# Reshaping a minibinder against a fungal CFEM domain

The surface our binder covers is mostly helical, with small hydrophobic side chains set among serines, glutamines and asparagines, and a short loop at one edge. It belongs to a CFEM domain-containing extracellular membrane protein from Aureobasidium pullulans. Every structure and verdict here comes from computer prediction, with nothing measured at the bench.

The target sequence: MRTFSITMAFAAVGLAAAQSSTTSAVASTTSVCAAQSVLNVCVSQQQASTSQCAGNDYDCLCAGYTNLSVCYNNCPNDPGAYNASQFKTQYCNAASV

The starting binder, 87 residues long: DNEKKKKEMKDMRMYQKAMNELFSIIRKFYELKEKIDDEEELEELIEEILDEIVKIYEKFYKKFPNSKNSKFLMKLIQEAVKEIQSQ

Predicted complex (target, then binder):
């Protein structure tokens, strides 16, 4: 068995808390929606960050909804993907004027 | 002030690129994993994928070590590593 190569560049100590979905890992899902926890972390981060944008800061809002849309790249059937994409288009168009 | 705005824009653009790269690598992992039946070959794939993920973080951190986006990227990568290692 080859040893897993981890660099000290990031916190490997945080890996111990990974047991939330063993059964889901066995039951393969379509696309990469099986990585739901990655999607959830991504969405939470970007929603919180975007909510701090001023309402007329179109650069901030464009970046926020672009990042939120990226969260769904591997799970395009999630209804949040469409919503994020629509807000991204609206604010990025406003930022470009 | 103008210099601060330019740095923030570059931070945002590089972070968006890093996120896109990360999700592309995750997609690559699952697509390749589906074709692999051999346990040793799967372990080699996981090692290679994790190395690619670490490089994404290192590239971003080198440029923006103190940004909020560096912290977001670290947590996102920790979650991705956890998911991939559980395979």
């Amino acid at each position: 068995m080859r040893t897993f190569s981890i660099t000290m560049a990031f916190a490997a100590v945080g890996l111990a808390a990974a047991q939330s979905s063993t059964t889901s890992a066995v039951a393969s899902t379509t696309s990469v929606c099986a990585a739901q926890s990655v999607l959830n972390v991504c969405v939470s981060q970007q929603q919180a960050s975007t909510s701090q944008c001023a309402g007329n800061d179109y650069d901030c809002l464009c970046a926020g909804y672009t990042n939120l849309s990226v969260c769904y790249n591997n799970c395009p059937n999630d209804p949040g993907a469409y919503n994020a994409s629509q807000f991204k288009t609206q604010y990025c168009n406003a930022a470009s004027v | 002030d103008n210099e601060k705005k330019k740095k923030e824009m570059k931070d945002m653009r590089m972070y968006q690129k890093a996120m896109n790269e990360l999700f592309s690598i995750i997609r690559k992992f699952y697509e390749l994993k589906e074709k692999i039946d051999d346990e040793e070959e799967l372990e080699e794939l996981i090692e290679e994928i994790l190395d690619e993920i670490v490089k994404i973080y290192e590239k971003f951190y080198k440029k923006f070590p103190n940004s909020k986006n560096s912290k977001f990227l670290m947590k996102l990568i920790q979650e991705a590593v956890k998911e991939i290692q559980s395979q």

The binder faces the target with helices 1 and 3, while helix 2 stays clear. Each candidate carries a few replacements in the binder and is compared with the best design so far.

## R27Q + E43S

With R27Q + E43S, predicted affinity holds steady. On binder helix 1, R27 only grazes target N73 and N74, and glutamine still grazes N74. Position 43, on helix 2, makes no lasting contact either way, so there seems little to lose.

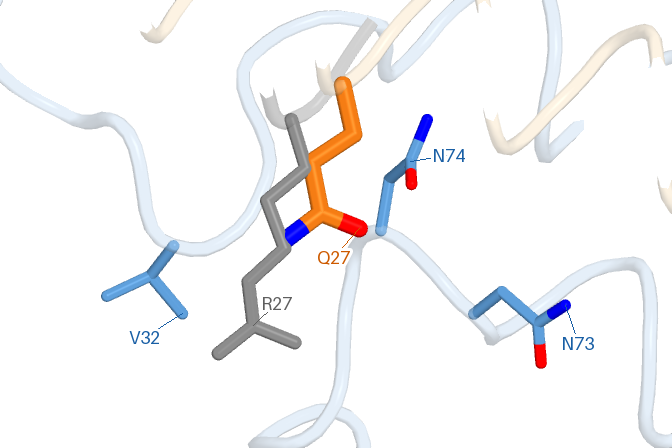
R27Q near target V32, N73 and N74, with the old side chain gray, the new one orange and target residues blue. Here and below, any dashes link polar atoms that lie close in one sampled model; a bond that most other predictions lack is treated as absent in the text.

## F23N + R27L + E44A

F23N + R27L + E44A leaves predicted affinity about the same. The F23 ring on helix 1 rests against target V38, C42, V70, C71 and N74. Asparagine keeps the N74 contacts and hydrogen-bonds to the V70 backbone, while binder I26 settles against target A35 and V38. These gains may offset the missing ring. L27 remains peripheral and A44 out of reach.

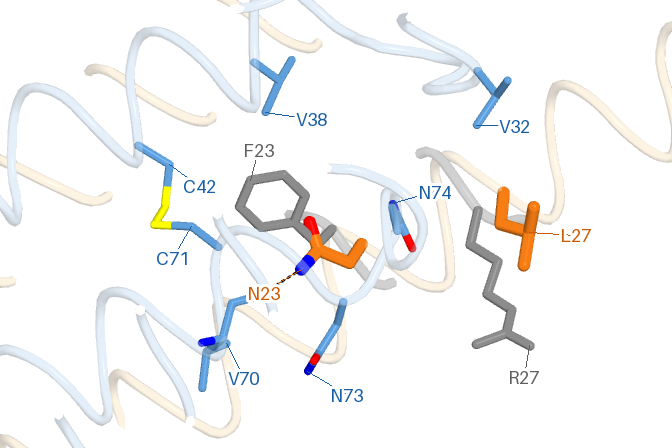
F23N and R27L with target V38, C42, V70, C71, N73 and N74.

## Y15R + E43A + L76F

Predicted affinity falls sharply with Y15R + E43A + L76F, and no reliable complex emerges. Y15 on helix 1 had hydrogen-bonded to target Q46 and leaned on N67, while L76 on helix 3 fitted against target V38, V41 and C42. A rigid phenyl ring may crowd that patch, but the new charge at 15 could also be responsible. Position 43 lay outside the interface.

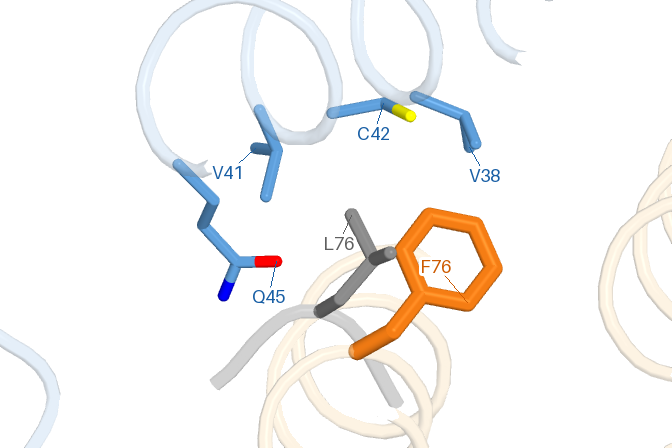
L76F with target V38, V41, C42 and Q45.

## E47N + E79D + S86F

For E47N + E79D + S86F, predicted affinity falls. On helix 3, aspartate 79 keeps glutamate's hydrogen bond to target S37 and adds one to the V38 backbone, but loses V41. The binder shifts, and its L76 leaves target V38. Positions 47 and 86 make no lasting contact. The shorter acid may sit poorly beside the valines, although it is not tested alone.

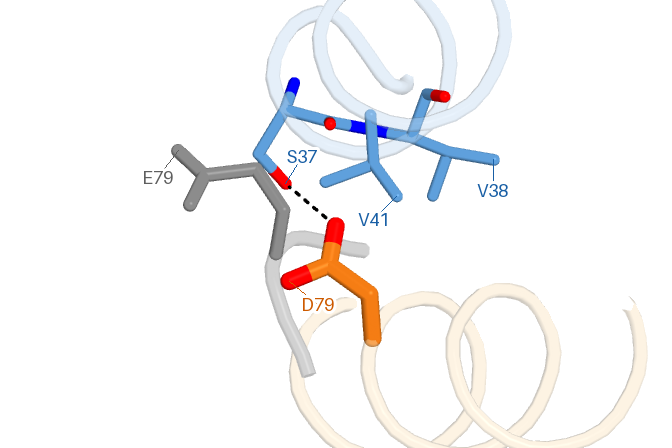
E79D with target S37, V38 and V41.

## R27Q + E44K

R27Q + E44K makes no real difference to predicted affinity. Glutamine again just brushes target N74, and the charge reversal on binder helix 2 happens away from the interface.

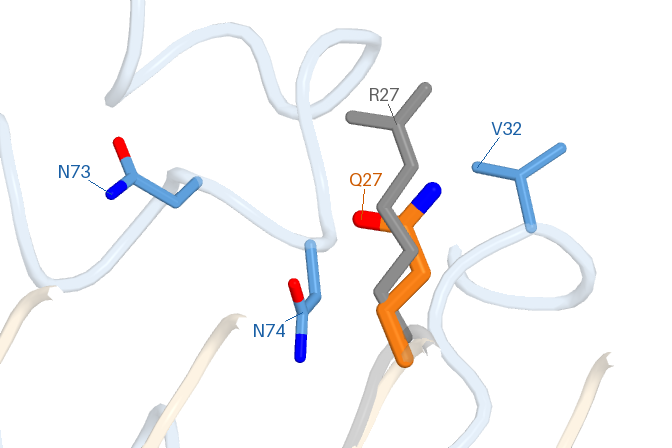
R27Q beside target V32, N73 and N74.

## R27Y + E39P + L76I

Predicted affinity stays level with R27Y + E39P + L76I. Isoleucine 76 keeps target C42 and trades V38 and V41 for Q45 as the binder shifts. Binder I26 picks up V38, perhaps compensating, so a similarly sized aliphatic residue appears acceptable at 76. Y27 only skims target N74, and P39 on helix 2 stays clear.

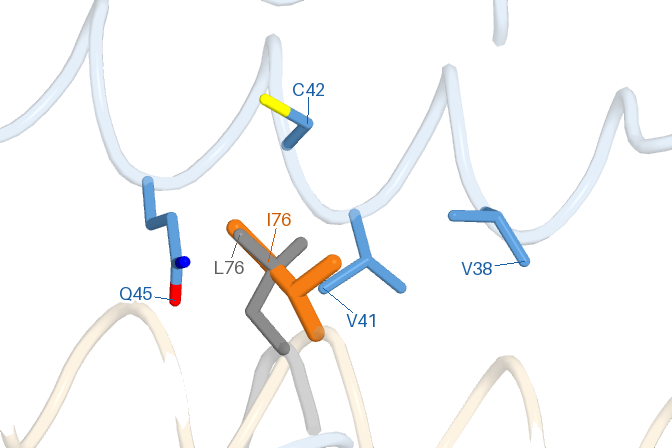
L76I with target V38, V41, C42 and Q45.

## F23S + K68Q + M74Y

F23S + K68Q + M74Y also leaves predicted affinity essentially unchanged. Serine gives up the ring's hydrophobic contacts and merely grazes target N73 and N74. On binder helix 3, Q68 loses lysine's faint touch on target S49 and Q52, and position 74 stays unengaged. The binder shifts and its I26 meets target A35, but the contacts do not really explain why losing the ring costs so little.

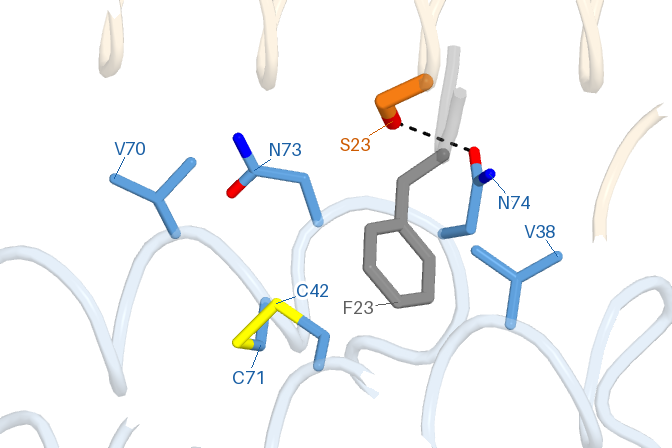
F23S with target V38, C42, V70, C71, N73 and N74.

## K5G + F23V + V54M

With K5G + F23V + V54M, predicted affinity falls. Valine 23 reaches target N73 and N74 but none of the ring's hydrophobic partners. Since serine was tolerated, lost bulk is an incomplete explanation. Binder positions 5 and 54 make no lasting target contact, yet glycine and beta-branched valine can both weaken a helix.

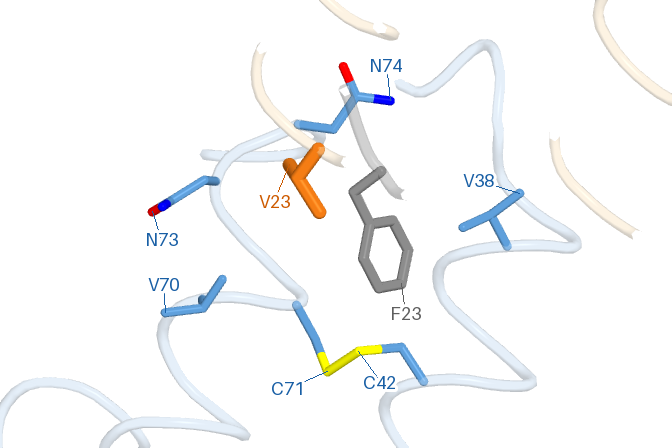
F23V with target V38, C42, V70, C71, N73 and N74.

## E39Q + E43K

Predicted affinity is unmoved by E39Q + E43K. Both positions lie on binder helix 2 and make no persistent contact before or after, suggesting that charge there matters little.

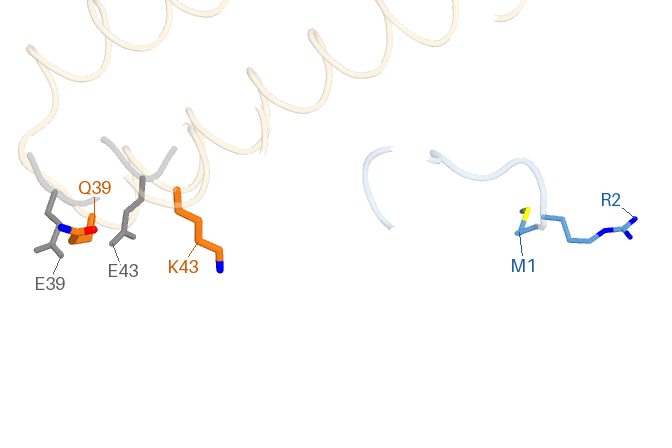
E39Q and E43K, drawn with target M1 and R2.

## F23I + Y57I + A80L

F23I + Y57I + A80L lowers predicted affinity. Isoleucine 23 contacts target V70, N73 and N74 but misses V38, C42 and C71. On helix 3, L80 presses against target V38, which alanine only brushed, and the pose shifts. Position 57 on helix 2 stays away from the target. Beta-branching may suit position 23 poorly, though both such candidates carry other replacements.

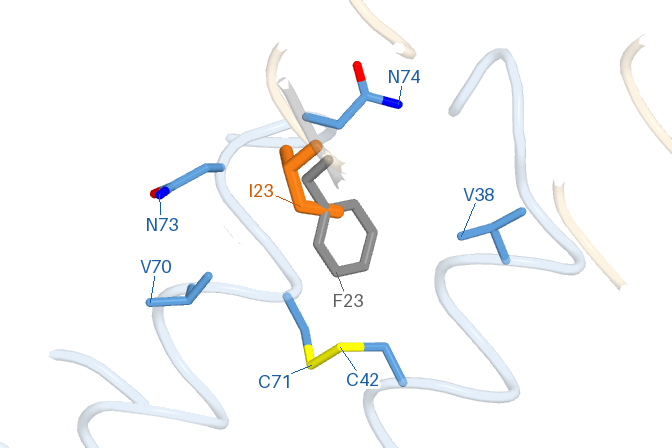
F23I with target V38, C42, V70, C71, N73 and N74.

## M12Q + E79A

With M12Q + E79A, predicted affinity rises. On helix 1, glutamine keeps methionine's contact with target A63 and adds a hydrogen bond to N67. Alanine 79 gives up target S37 and V41 but keeps V38. In the shifted pose, binder K68 hydrogen-bonds to target S49, while binder Y15 loses its bond to Q46.

Removing an acid from beside the valines could ease the cost of shedding water, but either replacement may be responsible. Both carry forward into the new best design so far.

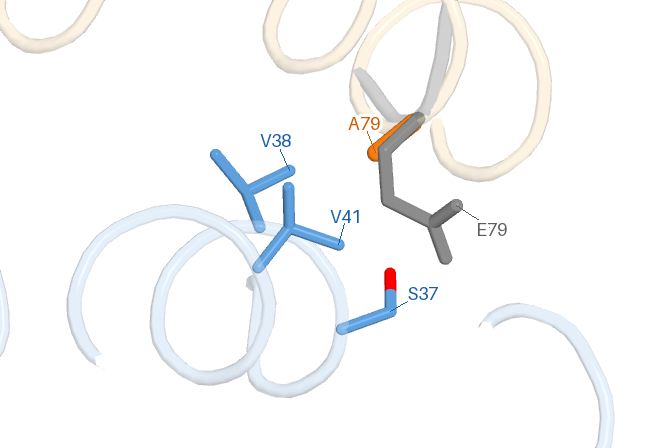
E79A with target S37, V38 and V41, the old binder laid onto the new pose.

## E8H + M9R + N20I

Predicted affinity rises with E8H + M9R + N20I. All three sit on helix 1, but only position 20 holds the target, exchanging a hydrogen bond to N73 for hydrophobic contact with V70. Covering that valine is a plausible source of the gain, though nothing isolates it. Binder Y30 gains target S31, while binder Q12 loses A63 and N67, so its recent hydrogen bond looks dispensable. All three replacements are kept.

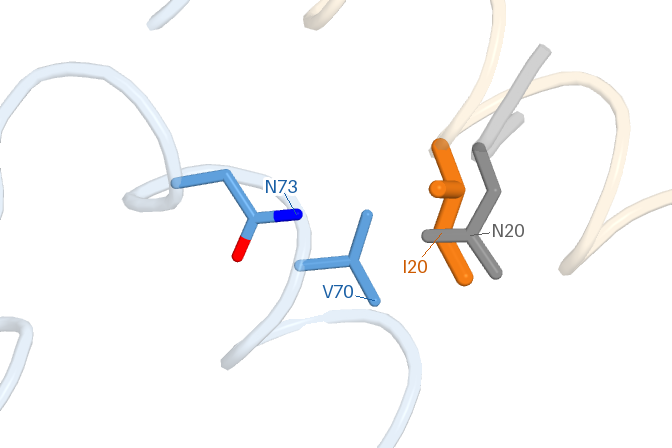
N20I with target V70 and N73.

## Y15T + Q16R + M19I

Y15T + Q16R + M19I brings a fall in predicted affinity. Along helix 1, position 15 is by now only a glancing contact and stays so. R16 keeps target T66 and adds V70, while I19 keeps V70 but swaps N67 for C42. The pose shifts, binder F23 loses target V70, and binder F72 loses its backbone hydrogen bond to Q45. Flexible methionine may fit here better than branched isoleucine.

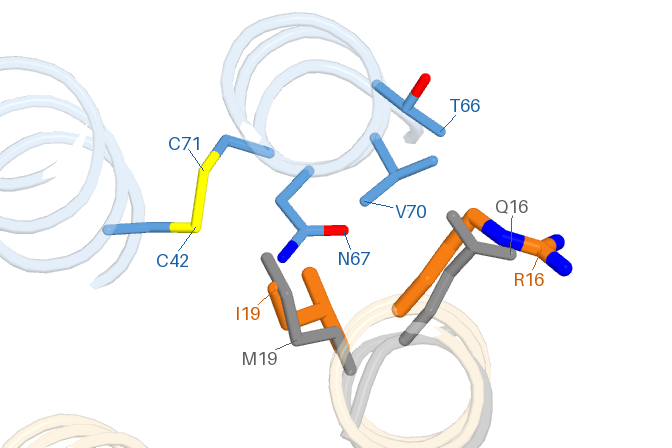
M19I and Q16R with target C42, T66, N67, V70 and C71.

## M19I + F23N

For M19I + F23N, predicted affinity drops steeply. I19 again trades target N67 for C42. N23 bonds to the V70 backbone and keeps N74, but abandons V38, C42 and C71. Asparagine was tolerated earlier, in a design retaining M19. Perhaps these neighbours cannot both change, or the current design relies more on the ring.

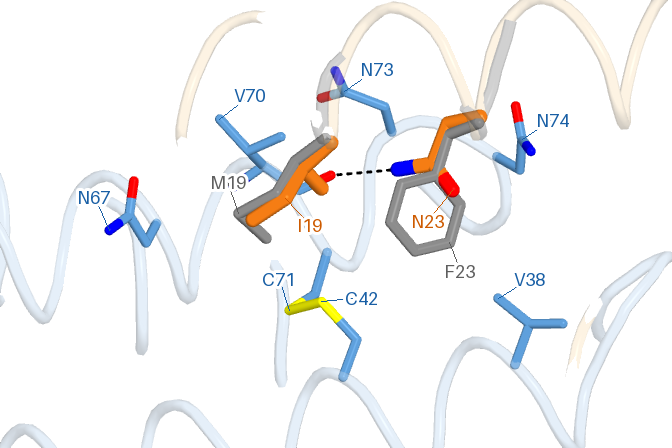
F23N and M19I with target V38, C42, N67, V70, C71 and N74, the old binder laid onto the new pose.

## I26Q + L76Y + E83L

I26Q + L76Y + E83L sends predicted affinity far down, leaving no trustworthy docking arrangement. I26 had lightly touched target V38 and N74, L76 had rested on V41 and C42, and E83 on helix 3 had contacted A35 and hydrogen-bonded to S37. As with phenylalanine, an aromatic at 76 may be too bulky, though the other replacements could contribute.

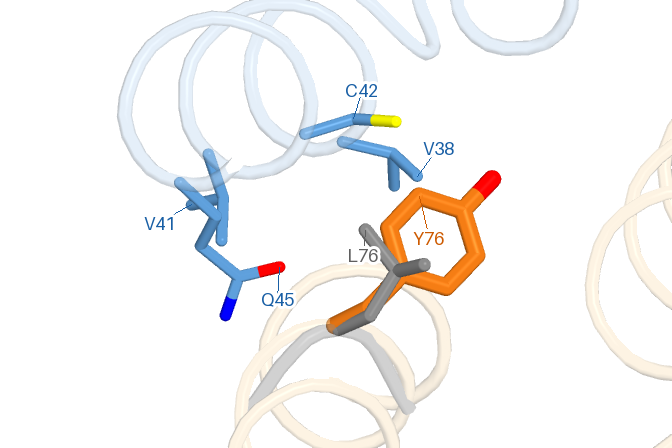
L76Y with target V38, V41, C42 and Q45, the variant laid onto the earlier design's pose.

## Y15T + F72N

Predicted affinity falls with Y15T + F72N. On helix 3, asparagine keeps the backbone hydrogen bond and contact with target Q45 but loses S49. T15 still skims target N67, though no longer Q45 or Q46. Removing both rings probably leaves this polar stretch less well covered, but their shares cannot be separated.

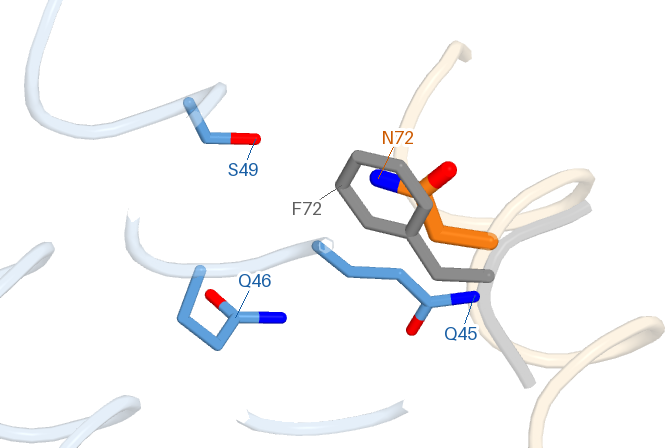
F72N with target Q45, Q46 and S49.

## What this target asks of a binder

The best design overall carries E8H + M9R + M12Q + N20I + E79A, and its predicted affinity is far above the starting binder's, with a confidently modelled interface.

Its sequence: DNEKKKKHRKDQRMYQKAMIELFSIIRKFYELKEKIDDEEELEELIEEILDEIVKIYEKFYKKFPNSKNSKFLMKLIQAAVKEIQSQ

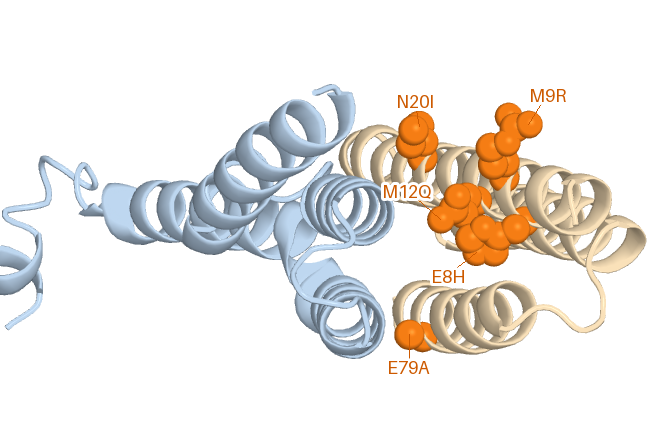
The final complex, with the target pale blue, the binder pale orange and side chains that differ from the start as orange spheres.

The predictions favor hydrophobic cover for target V38, V41, C42 and V70. On binder helix 1, that means methionine at 19, isoleucine at 20 and phenylalanine at 23, although small polar residues at 23 are tolerated in the starting design. On helix 3, they favor a leucine-sized aliphatic at 76, alanine at 79, and phenylalanine at 72 against target Q45 and S49.

Polar contacts line the rim. Binder Q16 meets target T66, and E83 hydrogen-bonds to S37. R27 bonds to target N73 and N74 in the final model, though it was replaceable earlier. Charge at binder positions 39, 43 and 44 appears free to vary.

The predictions argue against aromatics at 76, beta-branched residues at 19 or 23, aspartate at 79, and giving up the rings at 15 and 72. Each caution comes from replacements made in combination, so it remains an inference.